The target is a carbohydrate-binding protein from a Bacillota bacterium: MFKNGVLTPDMVSQGEPVTVEYDGLLSRCGADHIYLHYGFDGWHDSRTIPMSHRPVAGYMATVVADGSEEVNFCFKDSANNWDNNSGWNWNCKIK

The starting antibody Fv, numbered sequentially along each chain (H: heavy, L: light, with target residues unprefixed): VH: QVQLLESGAVLARPGTSVKISCKASGFTLTDYSMHWVKQRPGQGLEWIGGNDAGLGETMYDPKFQGRVTITADTSTSTVFMELSSLRSEDTAVYYCARRLLSLLDYWGQGTLVTVSS VL: DIQMTQSPSSLSASVGDRVTITCKASQDIIKLLSWYQQKPEKAPKSLIYYADNLADGVPSRFSGSGSGTDYTLTISSLQPEDFATYYCLQFGNDPWTFGGGTKVEIK

In silico complex, binder last:
Amino acid sequence: MFKNGVLTPDMVSQGEPVTVEYDGLLSRCGADHIYLHYGFDGWHDSRTIPMSHRPVAGYMATVVADGSEEVNFCFKDSANNWDNNSGWNWNCKIK
Amino acid sequence: QVQLLESGAVLARPGTSVKISCKASGFTLTDYSMHWVKQRPGQGLEWIGGNDAGLGETMYDPKFQGRVTITADTSTSTVFMELSSLRSEDTAVYYCARRLLSLLDYWGQGTLVTVSS
Amino acid sequence: DIQMTQSPSSLSASVGDRVTITCKASQDIIKLLSWYQQKPEKAPKSLIYYADNLADGVPSRFSGSGSGTDYTLTISSLQPEDFATYYCLQFGNDPWTFGGGTKVEIK
């Protein structure tokens, strides 16, 4: 699924890795550090991890789909600016 | 709506340089990275490098490092590739392409560069 | 560098056949792989991104699959317009590398 500078799979199997790519608002405004904030099944067990930056390739992180219904995402920079898809966030379904 | 229009074919001699262009329309150049891909006659595709004009970033395949320069002019929405010290194996079609995350979603028509002595 | 081994290098098939093309990476590329179609003297056209997602406007007879090092492009029922050369491209590590291509010819 591609939406607003984010690419994730639409659906993954429980326990499988999910690769999230980001080239959205925070990246385009020149943030030097971007973090993936994610949780499960309505933001349970949420955590924040650094994303890896590659020149001309944007940001990426890989997480494990440890929920039962969905993985929820948004992004932040080191200055506590958030990109939450205008409040909608992003998700990937877990099957 | 998105178009990438490349400059015309070039005939060059070994040891010289060539600079080819890729004019973008239908999108804001500073929102995407732009990439160059080489294809020798009858052969496959090879990534050369890319430029992100919005972030001021450039990256090259090490095989081309030192001979290739990729630049952008945002005022004309144009990306350039300059290849120096030309050799016969540089005879190829050169494509520009726009990157959308893990996809090269739009491609130019290609520029044939012919290097002959 | 990640080596992409694409197979077969060529194949002959009839209209209506199921065609399968594979790319094998020398290391895990975490599904950061795209597929392209190229017709003679034309630029490549995007087909698949993130291993298994159809690009806009691509017919549903095309599908992608795979994870880790092994990836597959499938054409479920080959059409006359599908005779072309197909390439995979990995974005898992720089430099980005294409497979060697698969030429699909009419039998």

All structures and binding outcomes here are predictions from a modelled interface, not measurements.

## Design 1

H:Glu57→Asp in CDR-H2, with L:Asp52→Lys and L:Asn53→Arg in CDR-L2, leaves predicted affinity about where it started. L:Arg53 gains a salt bridge with the target's Asp10 and a hydrogen bond to the Thr8 backbone, while L:Lys52 only grazes Met11. The shorter H:Asp57 keeps its bond to the Val56 backbone but loses the one to His53. Gains and losses may cancel, and the starting design remains the running best.

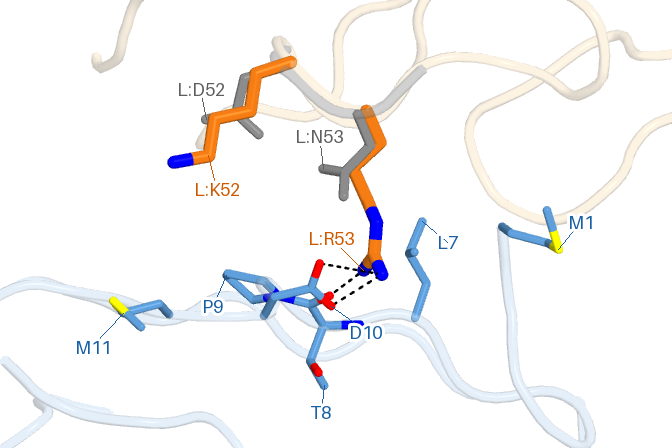
L:Asn53→Arg and L:Asp52→Lys near Thr8, Asp10 and Met11, with old side chains gray, new ones orange and target residues blue. Throughout, dashed lines are the polar contacts of just the one model drawn; a bond that most other predictions lack is treated as absent in the text.

## Design 2

With L:Trp96→Phe in CDR-L3, the prediction is essentially unchanged. Either ring rests against Ala57, and H:Met59 picks up a contact with Pro55. The smaller aromatic seems sufficient here, but the replacement is not carried forward.

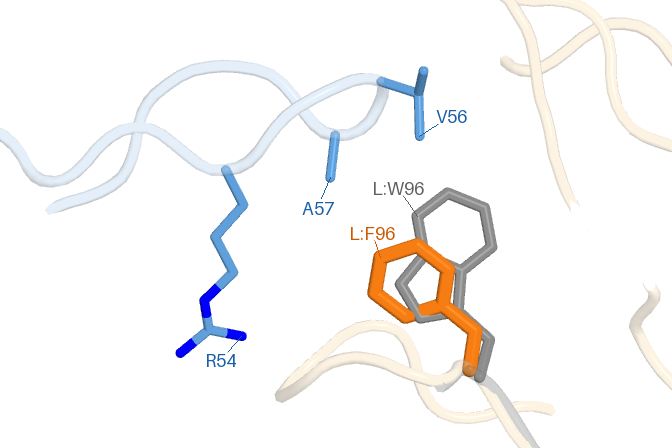
L:Trp96→Phe beside the target's Arg54, Val56 and Ala57.

## Design 3

Combining H:Asp52→Asn in CDR-H2 with L:Phe91→Tyr and L:Trp96→Asp in CDR-L3 makes the modelled interaction weaker. Neutral H:Asn52 lies against Val56 and gives up the salt bridge to Arg28, which also loses its hydrogen bonds to the H:Thr30 and H:Asp31 backbones. L:Asp96 trades packing against Ala57 for a salt bridge with Arg54, but that arginine now sits near the similarly charged H:Arg99. L:Tyr91 retains the backbone bond to Arg54. Releasing Arg28 is a plausible cost, though any of the three replacements could contribute.

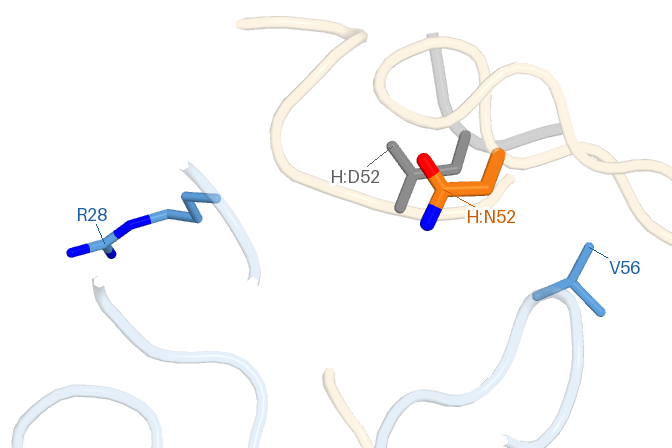
H:Asp52→Asn with the target's Arg28 and Val56.

## Design 4

Predicted affinity rises when H:Gly50→Gln and H:Leu55→Lys in CDR-H2 are combined with L:Trp96→Phe. Where leucine only brushed Ser27 and Arg28, H:Lys55 forms a salt bridge with Asp23, hydrogen-bonds to Ser27 and lies along Arg28 despite their like charges. Lysine suits such a mixed patch because it carries its charge at the end of a long nonpolar stem.

The packing around Val56 also changes: H:Gln50, L:Phe96 and framework H:Trp47 take over as H:Ser33 and H:His35 lose contact. L:Phe96 made little difference alone, so the heavy-chain replacements probably matter, although their shares cannot be separated. All three enter the running best.

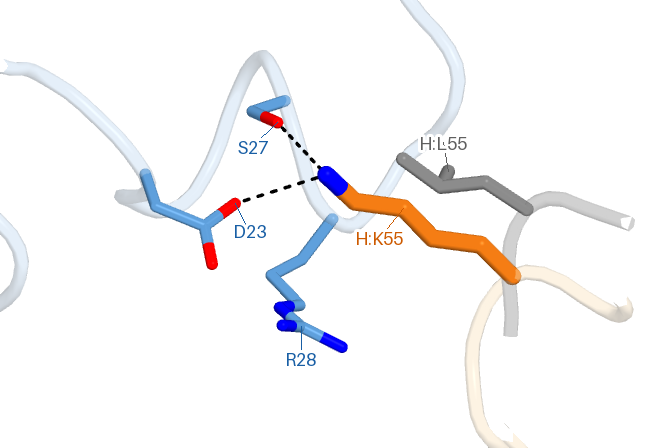
H:Leu55→Lys alongside the target's Asp23, Ser27 and Arg28.

## Design 5

The single CDR-L2 replacement L:Asn53→Tyr comes out far ahead in the prediction. Asparagine scarcely reached Met1 and Asp10, whereas tyrosine packs against Met1 and Pro9 and hydrogen-bonds to the Asp10 backbone. Elsewhere, L:Tyr50 gains contact with Leu7, and H:Ser102 adds a backbone hydrogen bond to Glu21.

Arginine made polar contacts from this position in design 1, among other replacements, without a net gain. That suggests the patch rewards a ring that covers nonpolar surface while still offering a hydrogen bond. L:Tyr53 is carried forward.

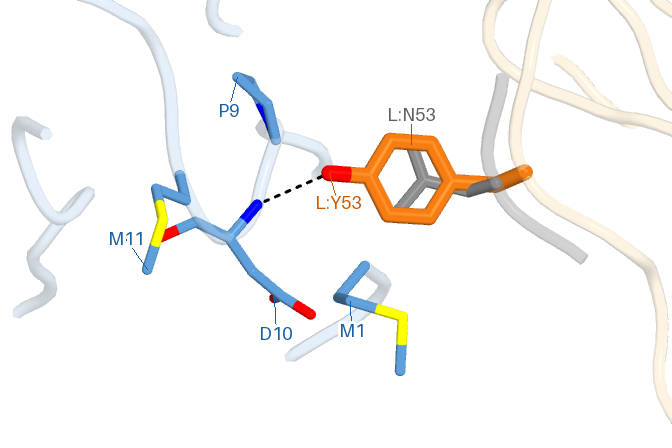
L:Asn53→Tyr near the target's Met1, Pro9 and Asp10.

## Design 6

Predicted affinity falls sharply with H:Leu101→Lys in CDR-H3, L:Leu32→Tyr in CDR-L1 and L:Tyr50→Leu in CDR-L2. No reliable bound arrangement emerges, so only the old contacts offer clues. H:Leu101 sat among Phe2, Val6, Leu7 and their neighbours, where burying a charge is probably costly. L:Leu32 lay against Thr19, Glu21 and Met60, while L:Tyr50 covered Leu7 and Pro9 and made a hydrogen bond to the Thr19 backbone that a leucine side chain cannot supply.

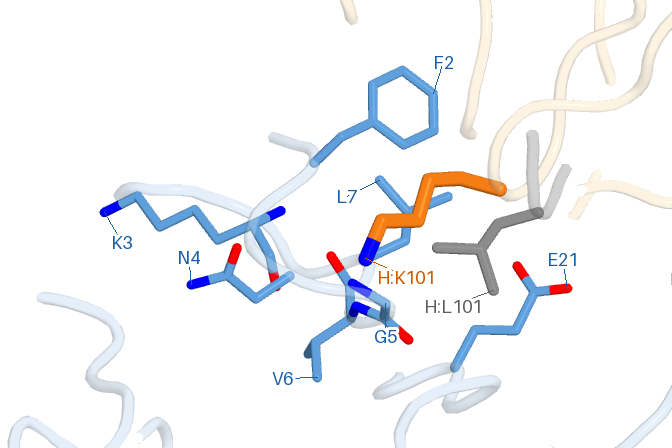
H:Leu101→Lys laid onto the earlier pose, near Phe2, Val6, Leu7 and Glu21.

## Design 7

H:Ala53→Pro in CDR-H2 comes out behind in the prediction. Neither residue makes lasting contact with the target, so contacts do not explain the loss. Proline may constrain the loop that presents H:Asp52 and H:Lys55, and the running best keeps alanine.

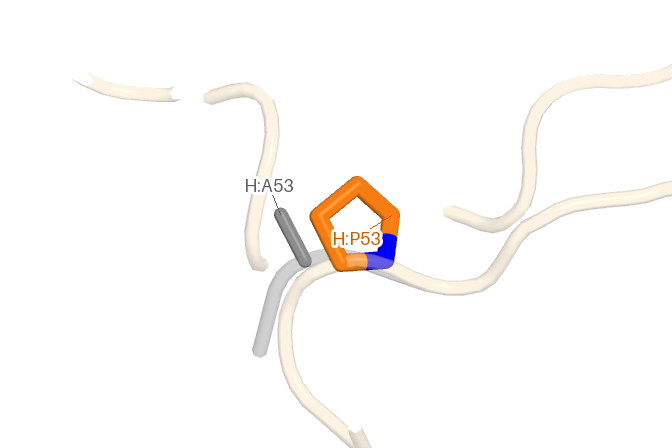
H:Ala53→Pro, with no target residue close enough to draw.

## Design 8

The modelled interaction gets much weaker with H:Asp52→Ser plus the CDR-H3 replacements H:Ser102→Asp and H:Leu103→His. The variant cannot be placed confidently on the target. The original residues supplied the Arg28 salt bridge, hydrogen bonds to Glu21 and packing against Phe2, respectively. An aspartate facing Glu21 would be expected to repel it, but all three interactions are at risk together.

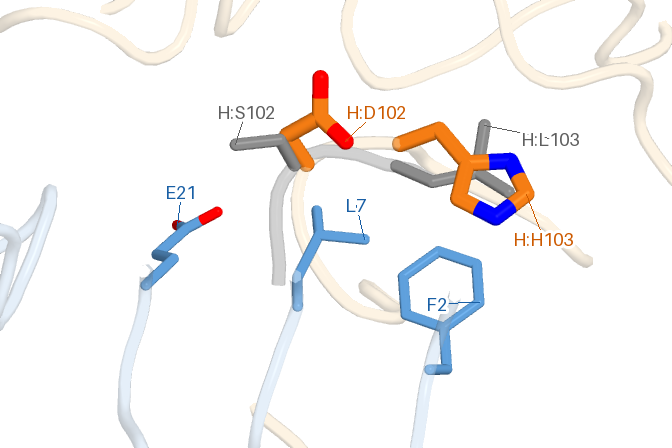
H:Ser102→Asp and H:Leu103→His laid onto the earlier pose, beside Phe2, Leu7 and Glu21.

## Design 9

On its own, H:Asp52→Glu sends predicted affinity steeply down. Aspartate paired with Arg28 while sitting close to the negative Asp23, and with glutamate the binding geometry becomes uncertain. Keeping the charge is evidently not enough. The extra methylene may misalign the salt bridge or push the carboxylate toward Asp23.

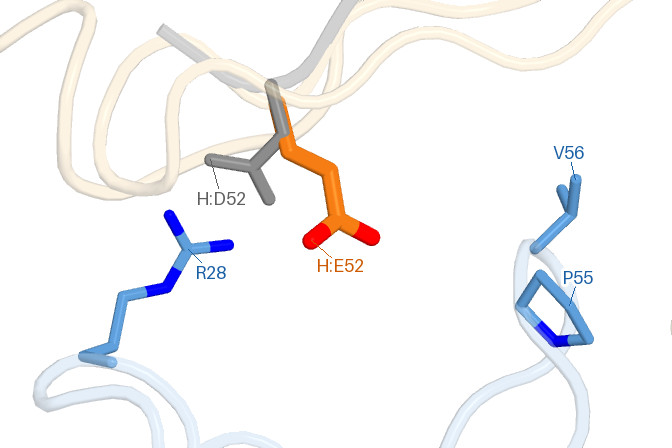
H:Asp52→Glu overlaid on the earlier pose, with Arg28, Pro55 and Val56.

## Design 10

Together, H:Lys55→Asn, H:Leu101→Glu and H:Ser102→Tyr finish far behind in the prediction. There is no dependable pose to inspect. Asparagine cannot keep the lysine's salt bridge to Asp23, and glutamate brings negative charge into a partly nonpolar site bordered by Glu21 and Asp23. Tyrosine may also be too bulky to bond to Glu21 as serine did. Any of these could be responsible, and none is kept.

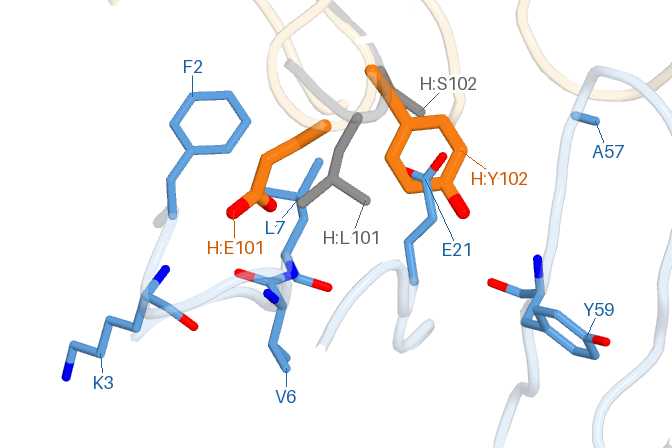
H:Leu101→Glu and H:Ser102→Tyr overlaid on the earlier pose, near Phe2, Leu7 and Glu21.

## Design 11

L:Ala51→Thr in CDR-L2 comes out level with the running best in the prediction. Neither side chain steadily engages the target. The position appears to tolerate a small branched residue, but the replacement is not adopted here.

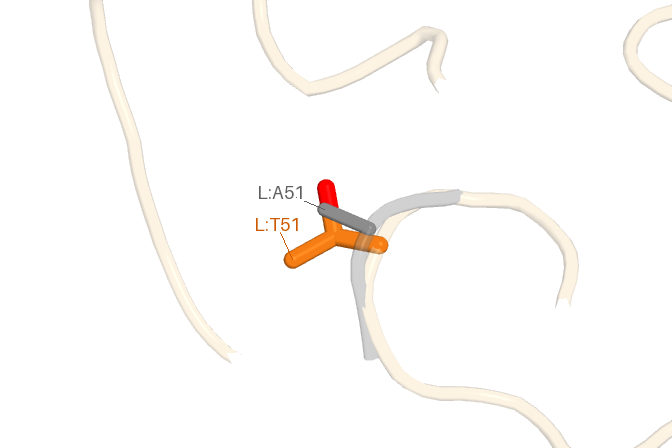
L:Ala51→Thr, with no target residue within drawing distance.

## Design 12

The modelled interaction gets stronger when L:Ala51→Thr is joined by H:Leu104→Phe in CDR-H3 and L:Gly92→Ser in CDR-L3. The contacts offer little explanation. H:Phe104 and L:Thr51 have no steady partner on the target, and L:Ser92 merely skims Arg54 along with Ala57 and Met60, which glycine already brushed. Since threonine alone changed little, one or both of the others may help by supporting the loop shapes. All three join the running best.

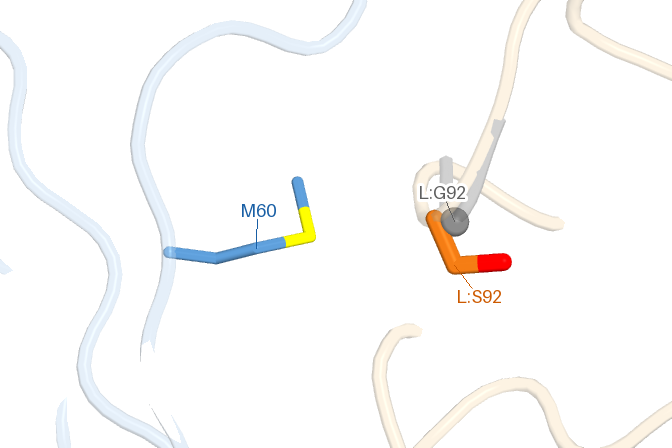
L:Gly92→Ser near the target's Met60.

## Design 13

Enlarging a CDR-L2 aromatic with L:Tyr50→Trp causes a large fall in predicted affinity. Tryptophan still covers Leu7, Thr8, Pro9 and Thr19, but it hydrogen-bonds to Glu21 instead of the Thr19 backbone. Although L:Leu32 gains contact with Glu21, CDR-H3 loosens: H:Ser102 loses its backbone bond to Glu21, H:Leu101 leaves Gly5 and H:Leu103 leaves Phe2. The bigger ring seems to keep its own packing at the expense of the neighbouring loop.

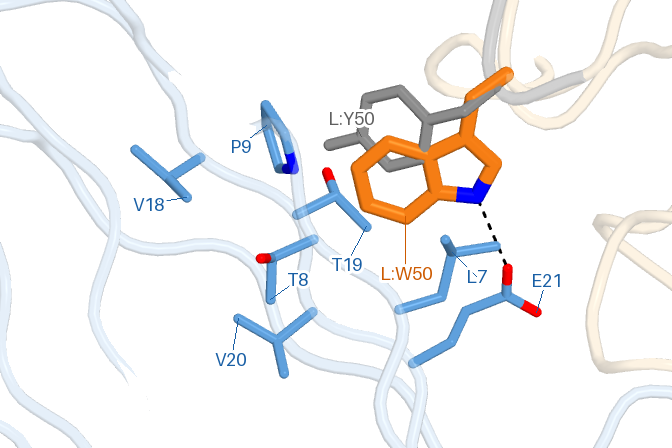
L:Tyr50→Trp among the target's Leu7, Pro9, Thr19 and Glu21.

## Design 14

Predicted affinity holds roughly steady with L:Ile30→Tyr in CDR-L1. Tyrosine meets Thr19 and Met60 as isoleucine did, though the backbone hydrogen bond to Thr19 disappears. L:Tyr50 also stops packing against Thr19, while L:Leu32 gains Glu21. Either side chain appears able to cover this surface, and isoleucine stays.

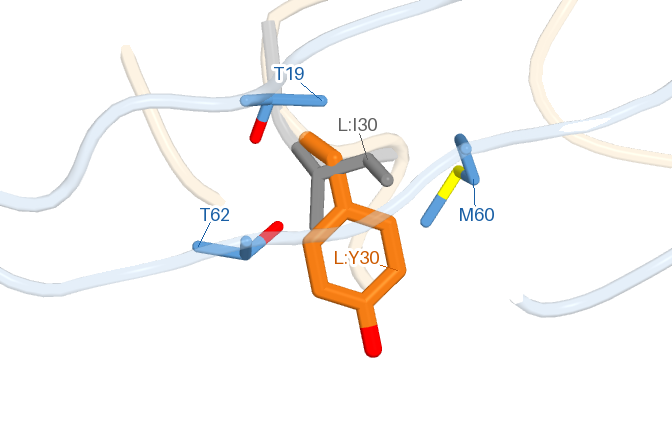
L:Ile30→Tyr beside the target's Thr19, Met60 and Thr62.

## Design 15

A design carrying H:Tyr32→Ser in CDR-H1, H:Lys55→Thr in CDR-H2 and L:Asp94→Tyr in CDR-L3 lands far behind in the prediction. H:Ser32, like the tyrosine before it, hardly reaches Arg28. H:Thr55 loses the links to Asp23 and Ser27, and L:Tyr94 still touches Val56 but gives up the hydrogen bonds to the Val56 and Ala57 backbones. The binder shifts, taking H:Trp47 and H:Gln50 off Val56. The lost polar contacts may have helped set its orientation.

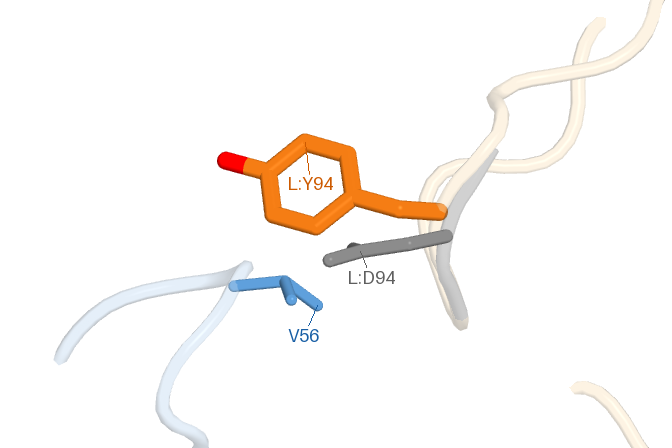
L:Asp94→Tyr near Val56, with the old binder laid onto the new pose.

## Design 16

Three light-chain replacements, L:Tyr53→Arg, L:Phe91→Ile and L:Asp94→Trp, weaken the modelled interaction greatly. In a shifted pose, L:Arg53 meets Thr19 instead of the tyrosine's partners Met1, Pro9 and Asp10. L:Trp94 lies against Val56 without aspartate's hydrogen bonds, and L:Ile91 only grazes that valine. H:Lys55 loses Ser27, and H:Trp47 and H:Gln50 again leave Val56. New CDR-H3 contacts with Gly5 and Leu7 apparently fail to compensate, and no one replacement can be singled out.

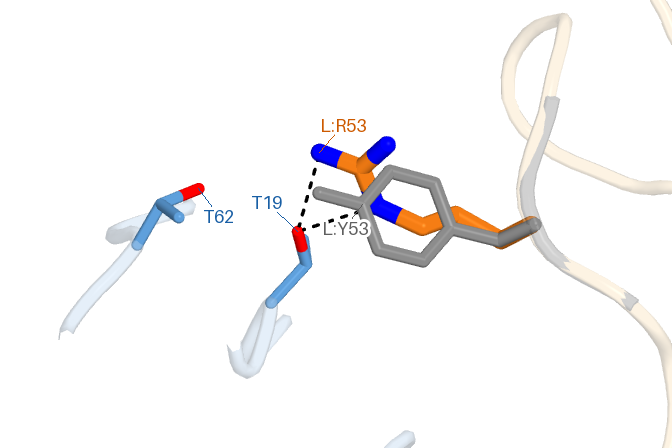
L:Tyr53→Arg near Thr19 and Thr62, with the old binder laid onto the new pose.

## Design 17

Adding just a hydroxyl, through L:Phe91→Tyr, makes predicted affinity fall a long way. Phenylalanine lightly touched Ala57 and Met60, and tyrosine is similarly peripheral to Val56 and Ala57. Yet the binder moves, separating H:Trp47 and H:Gln50 from Val56 and H:Lys55 from Ser27. The residue's own target contacts do not explain this. Perhaps the hydroxyl fits poorly among the binder's loops, which could also have contributed in design 3.

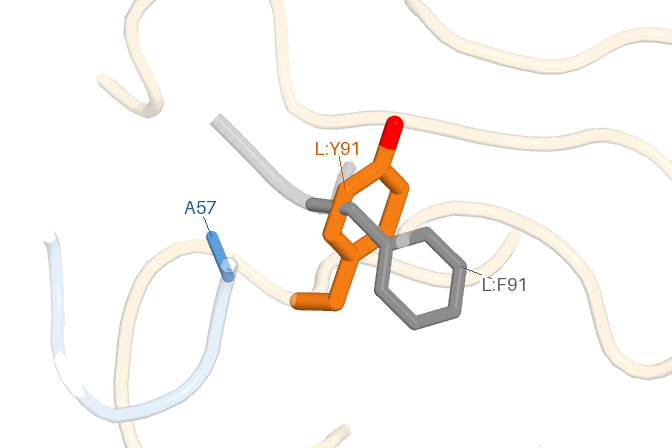
L:Phe91→Tyr beside the target's Ala57.

## What the predictions favor

Design 12 is the best overall, with predicted affinity far above the start. It carries H:Gly50→Gln, H:Leu55→Lys, H:Leu104→Phe, L:Ala51→Thr, L:Asn53→Tyr, L:Gly92→Ser and L:Trp96→Phe.

Its sequence is: VH: QVQLLESGAVLARPGTSVKISCKASGFTLTDYSMHWVKQRPGQGLEWIGQNDAGKGETMYDPKFQGRVTITADTSTSTVFMELSSLRSEDTAVYYCARRLLSLFDYWGQGTLVTVSS VL: DIQMTQSPSSLSASVGDRVTITCKASQDIIKLLSWYQQKPEKAPKSLIYYTDYLADGVPSRFSGSGSGTDYTLTISSLQPEDFATYYCLQFSNDPFTFGGGTKVEIK

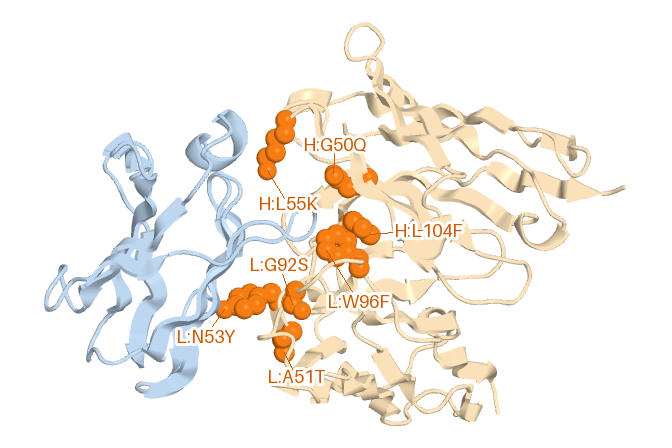
The final complex, with the target pale blue, the binder pale orange and side chains that differ from the start as orange spheres.

The predictions favor tyrosines at L:53 and L:50, which cover the surface around Met1, Leu7 and Pro9 while bonding to the target's backbone. L:Tyr53 is the clearest individual gain. Beside the charged Asp23 and Arg28, they favor a short acid at H:52 and, on evidence from combined replacements, lysine at H:55.

Combined replacements also point to leucines at H:101 and H:103 against Phe2, and a small hydrogen-bond donor at H:102 for Glu21, which also pairs with H:Arg99. Around Val56 and Ala57, the favored arrangement has packing from H:Trp47, H:Gln50 and L:Phe96, with hydrogen bonds from L:Asp94.

Designs with a charge at H:101, an acid or large ring at H:102, or an aromatic at L:94 fare poorly, though each includes other changes. The firmest things to avoid are proline at H:53 and three seemingly conservative enlargements, H:Asp52→Glu, L:Tyr50→Trp and L:Phe91→Tyr, each of which lowers predicted affinity by itself.